The starting design was an 86-residue helical minibinder set against inosine 5-monophosphate dehydrogenase from Roseobacteraceae.

Target sequence: MTTELRVRKIMTPDFVRLTRDVPIRRAVAQLVDQAASAAPVIDADDTLCGILTQKDCFGPVLEASYYQEWRGVVADFMTEGVVWVEAGQDVVGVAQTMMTSPHREFPVLENGKLVGLLSRAAVLAALSRAG

Starting binder sequence: GGSSEEEEKYKKFIEKLEKMFDELFDLAEELDEDEEVKAFANGFLSAALRASDDPDDPPPPPRRPPRLGEMEEKLEAFLEILKKKQ

Predicted complex (target, then binder):
């Protein structure tokens, strides 16, 4: 019916990136400054090792409120075992994956490298236009 | 002692707030309100930072995060809004 839609066509290539050792307060500030709901966490050579979501930030915020100081780094609070998608993947197939996952943001990889971030909203918007 | 009892009360309060946040995200998914929850969460985290709205301003002195009671009130208010849409 329609031409195939690929993840790379609807992903955002411009996103907050973090590393494991970033102080958690700074990471929260980066998400806020960019109005981002999540940031992939990378090691050397852009290797994906986790994702820090707005939900993940609630723990350190609550701890900071109790102890009246910020403690910890991204690695202490990030989600591991990250579900990611391929840049060349078909959007309809990715939508099925999103239906079975609690995550709203998915890192996009190409040749093992982090190249973008895909939101559930972007997928739903793209499918609505195609339908 | 009292120290152990206070820590236990804190842990239960934190668990309450975490459950409220989980419920908020579940309702957002059910009601397709992802952008509303994203915006609320952004504002909530911003308040916790107590950062300036103008990024060009000189950095203020270090600030304390808001008290847990303020955070609970904001969460409860927004969660009730989402429940009414259910």
């Amino acid at each position: 019916m329609t031409t195939e839609l690929r993840v790379r066509k609807i992903m955002t290539p411009d996103f907050v990136r973090l590393t494991r050792d970033v102080p958690i307060r700074r990471a929260v500030a980066q998400l806020v400054d960019q109005a981002a709901s999540a940031a992939p966490v990378i090691d050397a050579d852009d290797t994906l090792c986790g994702i820090l979501t707005q939900k993940d930030c609630f723990g350190p915020v609550l701890e900071a409120s109790y102890y009246q100081e910020w403690r910890g780094v991204v690695a202490d609070f990030m989600t591991e075992g990250v579900v990611w998608v391929e840049a060349g993947q078909d959007v309809v197939g990715v939508a099925q994956t999103m239906m079975t996952s609690p995550h709203r943001e998915f890192p996009v990889l190409e040749n093992g490298k982090l190249v973008g971030l895909l939101s559930r909203a972007a997928v739903l918007a793209a499918l609505s236009r195609a339908g | 002692g009292g120290s152990s009892e206070e820590e236990e009360k804190y842990k239960k309060f934190i668990e309450k707030l975490e459950k409220m946040f989980d419920e908020l995200f579940d309702l957002a998914e059910e009601l397709d309100e992802d952008e509303e929850v994203k915006a609320f969460a952004n504002g909530f985290l911003s308040a916790a930072l107590r950062a300036s709205d103008d990024p060009d301003d000189p950095p203020p002195p270090p600030r304390r995060p808001p008290r847990l009671g303020e955070m609970e009130e904001k969460l409860e208010a927004f969660l009730e809004i989402l429940k009414k849409k259910q």

The binder's first two helices supplied most of the interface. Its Phe21, Phe44 and Leu45 gathered around target Phe58, while Ile14, Leu17 and, from the third helix, Met71 covered target Leu62. Salt bridges joined binder Asp22 to target Lys55 and binder Asp34 to target Arg104. All structures and outcomes described here were computed predictions, untested by experiment.

## Candidate 1

With glutamine in place of Phe25, histidine in place of Arg64 and valine in place of Pro65, the binder was predicted to hold about as well as the starting design, which remained the incumbent. Gln25 only grazed target Lys55, while Val65, in a loop, gained contact with target Ala64 and Ser65. Loss and gain may have cancelled.

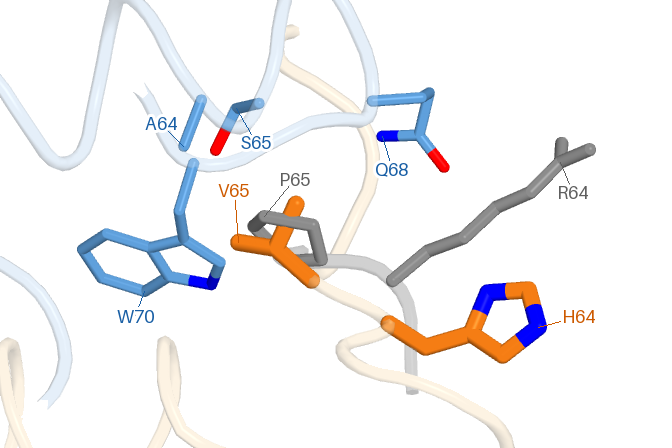
Valine replacing Pro65 and histidine replacing Arg64 near target Ala64, Ser65, Gln68 and Trp70, with old side chains gray, new ones orange and target residues blue. Only one of the repeated predictions is pictured each time, with dashes for its possible hydrogen bonds; only those that persist from model to model count as bonds in the text.

## Candidate 2

Methionine in place of Leu17, with isoleucine in place of both Phe21 and Leu24, was computed to be highly favorable, and this became the incumbent. Met17 stayed on target Leu62, Ile24 made no lasting contact, and Ile21 remained on target Phe58, now joined by binder Phe40. A smaller residue at 21 may have let the helices close around that ring, although no swap was tested alone.

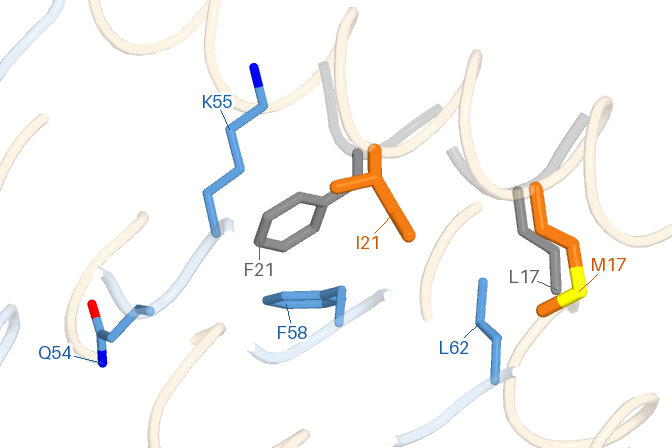
Isoleucine replacing Phe21 and methionine replacing Leu17, near target Lys55, Phe58 and Leu62.

## Candidate 3

According to the prediction, phenylalanine in place of Tyr10, glycine in place of Ile21 and arginine in place of Lys38 weakened the binder's hold. Phe10 and Arg38 added contacts, but Gly21 scarcely reached target Phe58, and binder Phe40 left it. Uncovering that ring plausibly outweighed the gains.

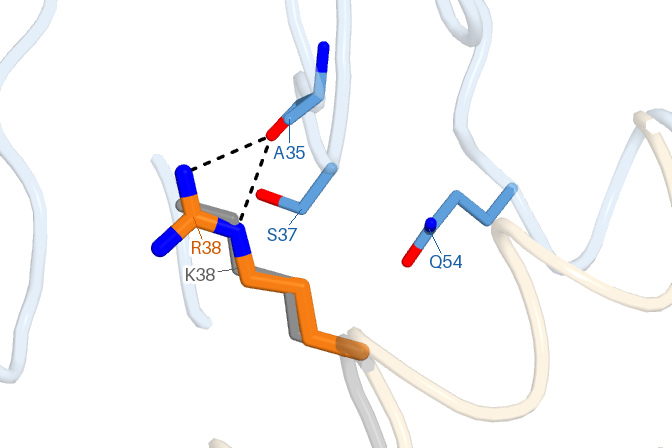
Arginine replacing Lys38, near target Ala35, Ser37 and Gln54.

## Candidate 4

The candidate with proline in place of Ile21 and histidine in place of Glu29 was a far worse predicted binder than the incumbent. Pro21 still met target Phe58, but proline lacks the backbone hydrogen a helix needs and may have strained the first helix. His29 also gave up a salt bridge to target Arg120.

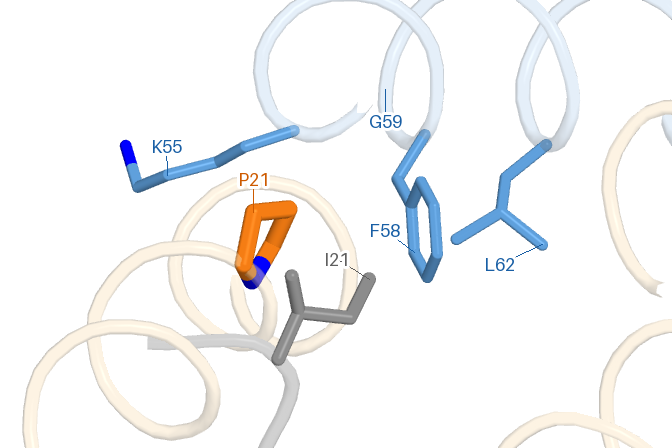
Proline replacing Ile21, near target Lys55, Phe58 and Leu62.

## Candidate 5

Methionine in place of Phe25, alanine in place of Arg63 and phenylalanine in place of Leu68 were together modelled as highly unfavorable. Phe68 kept leucine's partners, but Met25 lost target Phe58, and binder Glu29 and Asp34 lost their salt bridges to target Arg120. Either loss could have contributed.

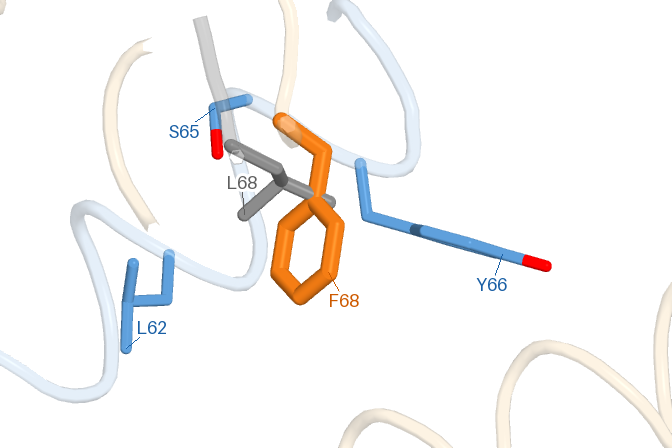
Phenylalanine replacing Leu68, near target Leu62, Ser65 and Tyr66.

## Candidate 6

In the prediction, leucine in place of both Lys38 and Phe44, with isoleucine in place of Leu68, loosened the binder's grip. Position 38 kept its contacts, whereas Leu44 no longer reached target Val61 and Ile68 lost target Tyr66, suggesting thinner hydrophobic cover over that target helix.

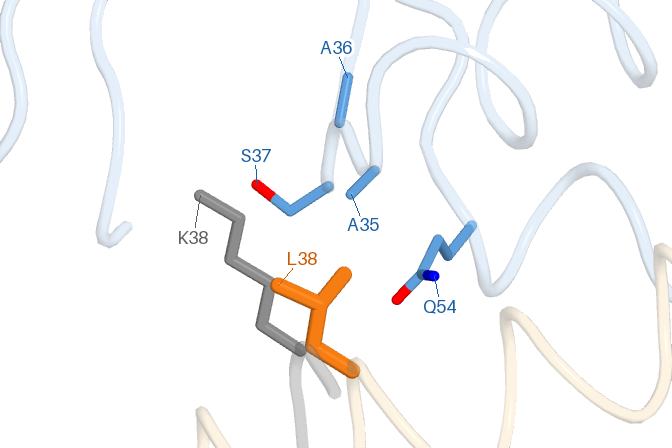
Leucine replacing Lys38, near target Ser37 and Gln54.

## Candidate 7

With tyrosine in place of Ala28, phenylalanine in place of Arg50 and isoleucine in place of Leu75, the design was expected to bind worse than the incumbent. Phe50 made no stable contact, and Ile75 stayed on target Phe58. Tyr28 reached target Arg104 and perhaps crowded binder Asp34, whose salt bridge to target Arg120 disappeared.

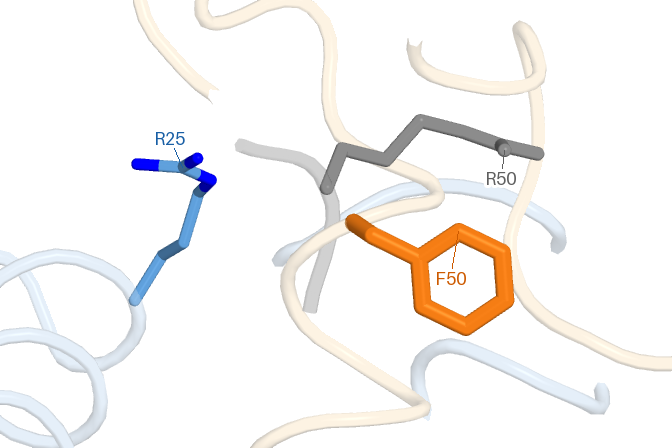
Phenylalanine replacing Arg50, near target Arg25.

## Candidate 8

Asparagine in place of Glu29, with glycine in place of both Lys38 and Ser52, was predicted to be favorable, and all three swaps were carried forward. Asn29 exchanged the salt bridge to target Arg120 for a hydrogen bond, and Gly52 remained marginal. Gly38 lost target Ser37 but kept the backbone hydrogen bond to target Gln54, which required no lysine side chain. These contacts did not explain the gain.

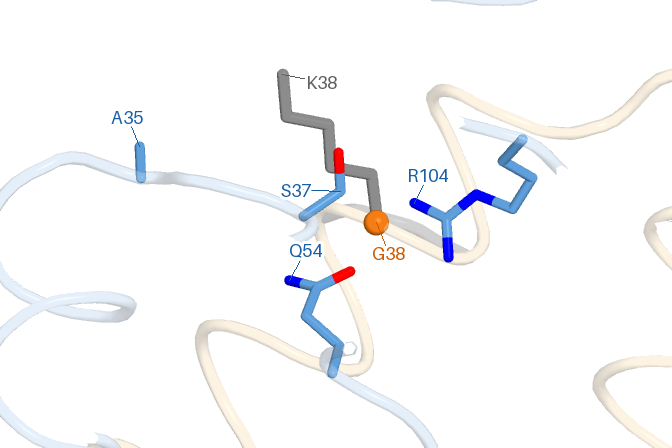
Glycine replacing Lys38, near target Ser37, Gln54 and Arg104.

## Candidate 9

As modelled, valine in place of Ala48 and methionine in place of Leu49 left the binder's hold about the same, and the incumbent stood. Val48 still rested on target Val61. Met49 lost target Arg25 and Val32, possibly offset by a new salt bridge from binder Asp53 to that arginine.

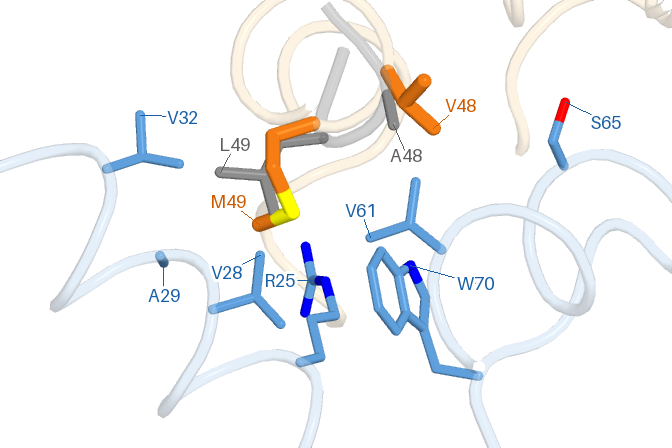
Methionine replacing Leu49 and valine replacing Ala48, near target Arg25, Val28, Val61 and Trp70.

## Candidate 10

The candidate with histidine in place of Phe25 and glutamate in place of Asp57 was predicted to bind far worse than the incumbent. His25 still lay against target Lys55 and Phe58, though its more polar ring may have suited them less well. In the loop, Glu57 lost aspartate's salt bridge to target Arg25, so the two effects could not be separated.

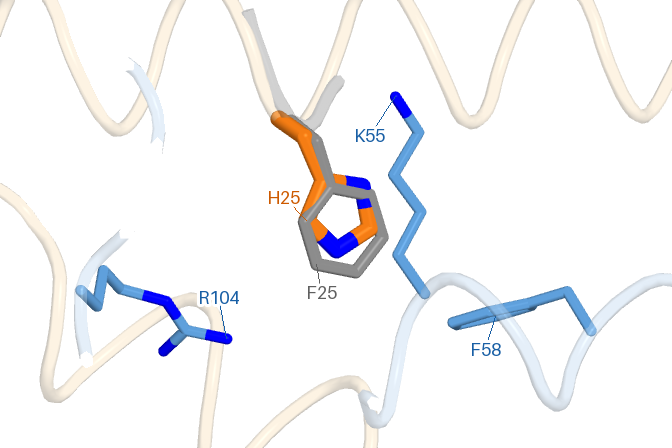
Histidine replacing Phe25, near target Lys55, Phe58 and Arg104.

## Candidate 11

Isoleucine in place of Gly2, glutamine in place of Glu6 and alanine in place of Leu49 had essentially no computed effect and were not kept. Ile2 stayed clear of the interface, and Gln6 brushed target Tyr66. Ala49 gave up target Arg25, Val28, Ala29 and Val32, suggesting that leucine's broad contact there contributed little.

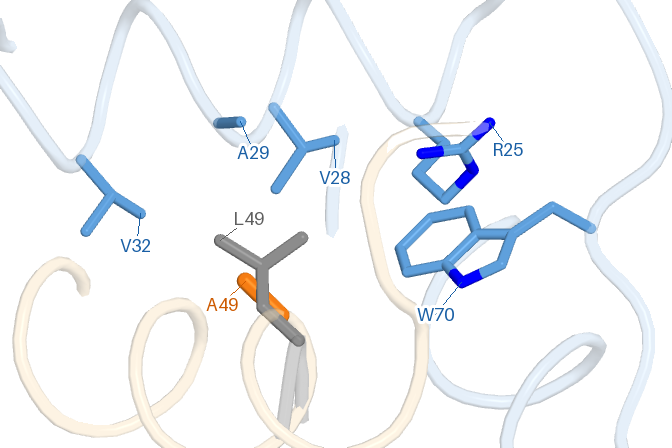
Alanine replacing Leu49, near target Arg25, Val28, Ala29, Val32 and Trp70.

## Candidate 12

According to the prediction, methionine in place of Ile21, glutamate in place of Asp34 and asparagine in place of Phe40 greatly weakened the hold. Met21 and Glu34 retained the earlier partners, but polar Asn40 fell away from target Phe58, and binder Asn29 lost its bond to target Arg120. Removing the aromatic ring may also have disturbed the binder's own packing.

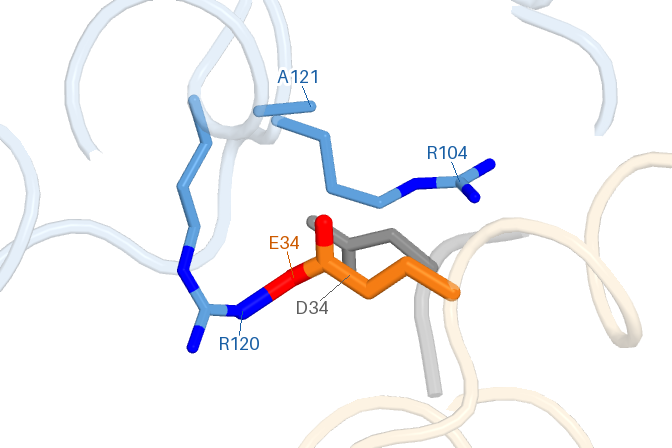
Glutamate replacing Asp34, near target Arg104 and Arg120.

## Candidate 13

With glycine in place of Phe25, glutamate in place of Ala41 and glutamine in place of Pro66, the design was a worse predicted binder than the incumbent. Glu41 gained a salt bridge to target Arg104, but Gly25 abandoned target Lys55 and Phe58, and Gln66 made no lasting contact. The new charge pair apparently could not repay the lost packing.

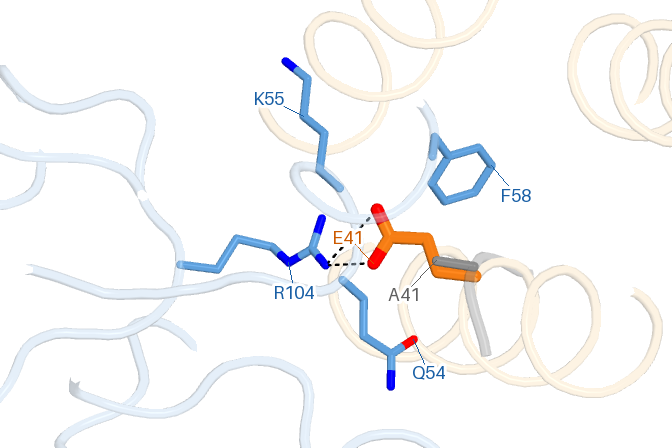
Glutamate replacing Ala41, near target Gln54, Phe58 and Arg104.

## Candidate 14

Valine in place of Asp22, asparagine in place of Phe25 and leucine in place of Asp34 were computed to be strongly unfavorable. Removing the aspartates broke the salt bridges to target Lys55 and Arg120, while Asn25 lost target Phe58. Charge pairing and hydrophobic burial probably suffered together.

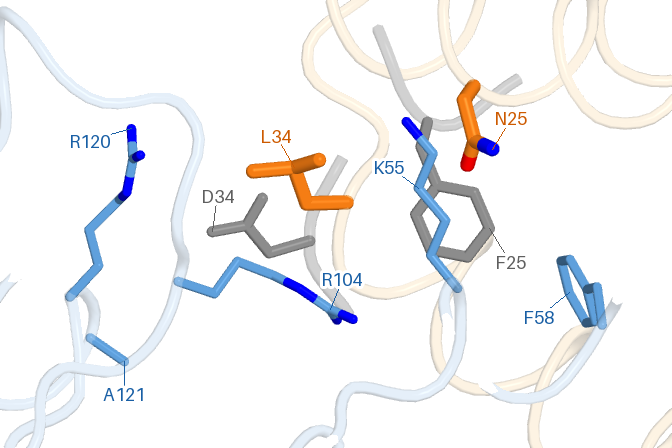
Leucine replacing Asp34 and asparagine replacing Phe25, near target Lys55, Phe58, Arg104 and Arg120.

## Candidate 15

In the model, methionine in place of Leu49, asparagine in place of Pro66 and tryptophan in place of Leu68 made the hold neither appreciably better nor worse, leaving the incumbent unchanged. Met49 again covered less than leucine, and Asn66 was peripheral. Trp68 kept target Tyr66 and hydrogen-bonded to the backbone of target Leu62, perhaps compensating for leucine's packing there.

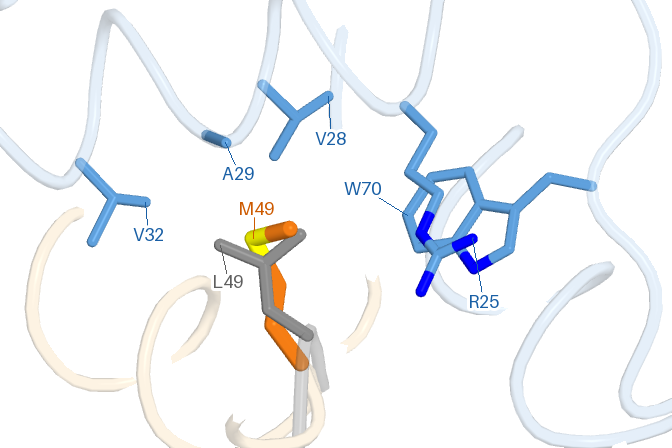
Methionine replacing Leu49, near target Val28, Ala29 and Trp70.

## Candidate 16

The candidate with phenylalanine in place of Asp22, isoleucine in place of Asp34 and serine in place of Gly38 was expected to bind worse than the incumbent. Phe22 and Ile34 leaned on target Lys55 and Arg104, respectively, but could form no salt bridges. An added hydrogen bond from Ser38 to target Gln54 seemingly did not make up for the missing charges.

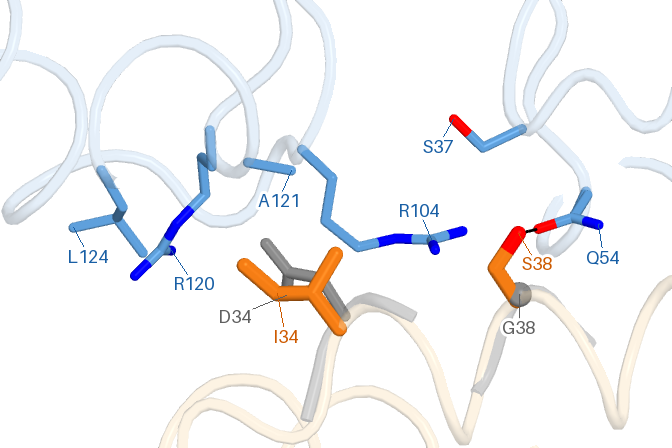
Isoleucine replacing Asp34 and serine replacing Gly38, near target Gln54, Arg104 and Arg120.

## Candidate 17

Phenylalanine in place of Tyr10 and glycine in place of Pro55 were predicted to be favorable and entered the incumbent. Where tyrosine had met only target Tyr66, Phe10 also reached target Glu63 and Tyr67, and binder Glu7 gained a hydrogen bond to the latter. Losing the hydroxyl may have let the ring settle closer, a benefit perhaps masked by the other swaps in candidate 3. Gly55 made no stable contact, but an effect through loop flexibility could not be excluded.

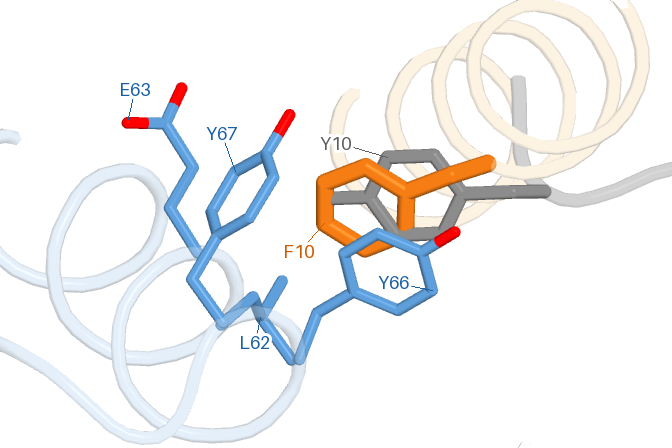
Phenylalanine replacing Tyr10, near target Glu63, Tyr66 and Tyr67.

## Candidate 18

According to the prediction, aspartate in place of Glu7 and leucine in place of Ala41 made the binder worse at holding the target. Asp7 bonded to target Tyr66 instead of Tyr67. Leu41 kept alanine's partners, but binder Phe25 and Phe40 both lost target Phe58, as though the larger side chain had wedged them away.

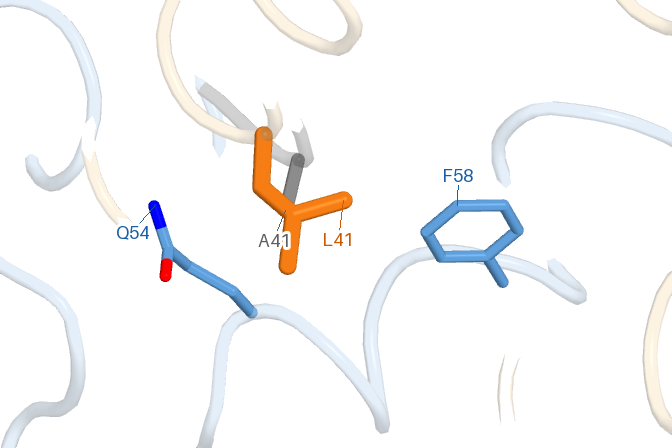
Leucine replacing Ala41, near target Gln54 and Phe58.

## The resulting design

Candidate 17 was the best design overall, predicted to bind far better than the start through a confidently modelled interface. It carried Met17, Ile21 and Ile24 from candidate 2, Asn29, Gly38 and Gly52 from candidate 8, and its own Phe10 and Gly55.

Final binder sequence: GGSSEEEEKFKKFIEKMEKMIDEIFDLANELDEDEEVGAFANGFLSAALRAGDDGDDPPPPPRRPPRLGEMEEKLEAFLEILKKKQ

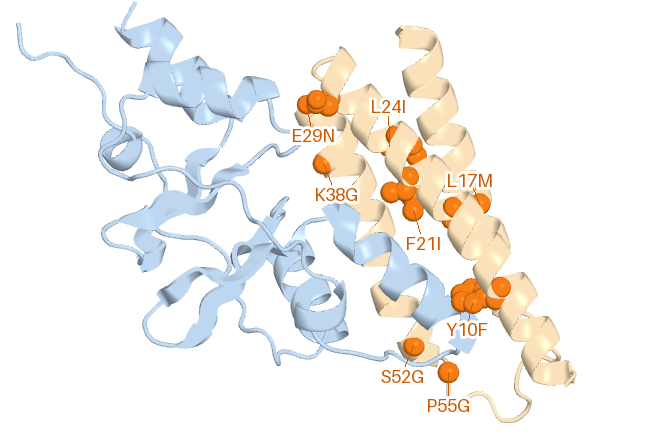
The whole final complex, with the target pale blue, the binder pale orange and side chains that differ from the start as orange spheres.

Because swaps always came in groups, the preferences of single positions remained inferences. The predictions chiefly favored close hydrophobic cover of the target helix bearing Phe58 and Leu62. Binder Ile21, Phe25, Phe40, Phe44 and Leu75 surrounded the former, and Ile14, Met17, Leu68 and Met71 the latter, with Phe10 extending the cover to target Tyr66 and Tyr67. They also favored small residues facing target Gln54, namely Gly38 and Ala41, and aspartates at binder positions 22 and 34 to pair with target Lys55 and Arg120. Binder position 49 tolerated methionine or alanine.

On the binder, the predictions argued against glycine or proline at 21, a polar residue at 40, larger side chains at 41 and hydrophobic replacements for the two aspartates. They also favored keeping phenylalanine at 25, since every candidate that replaced it fared worse except the first, in which glutamine arrived alongside new loop contacts.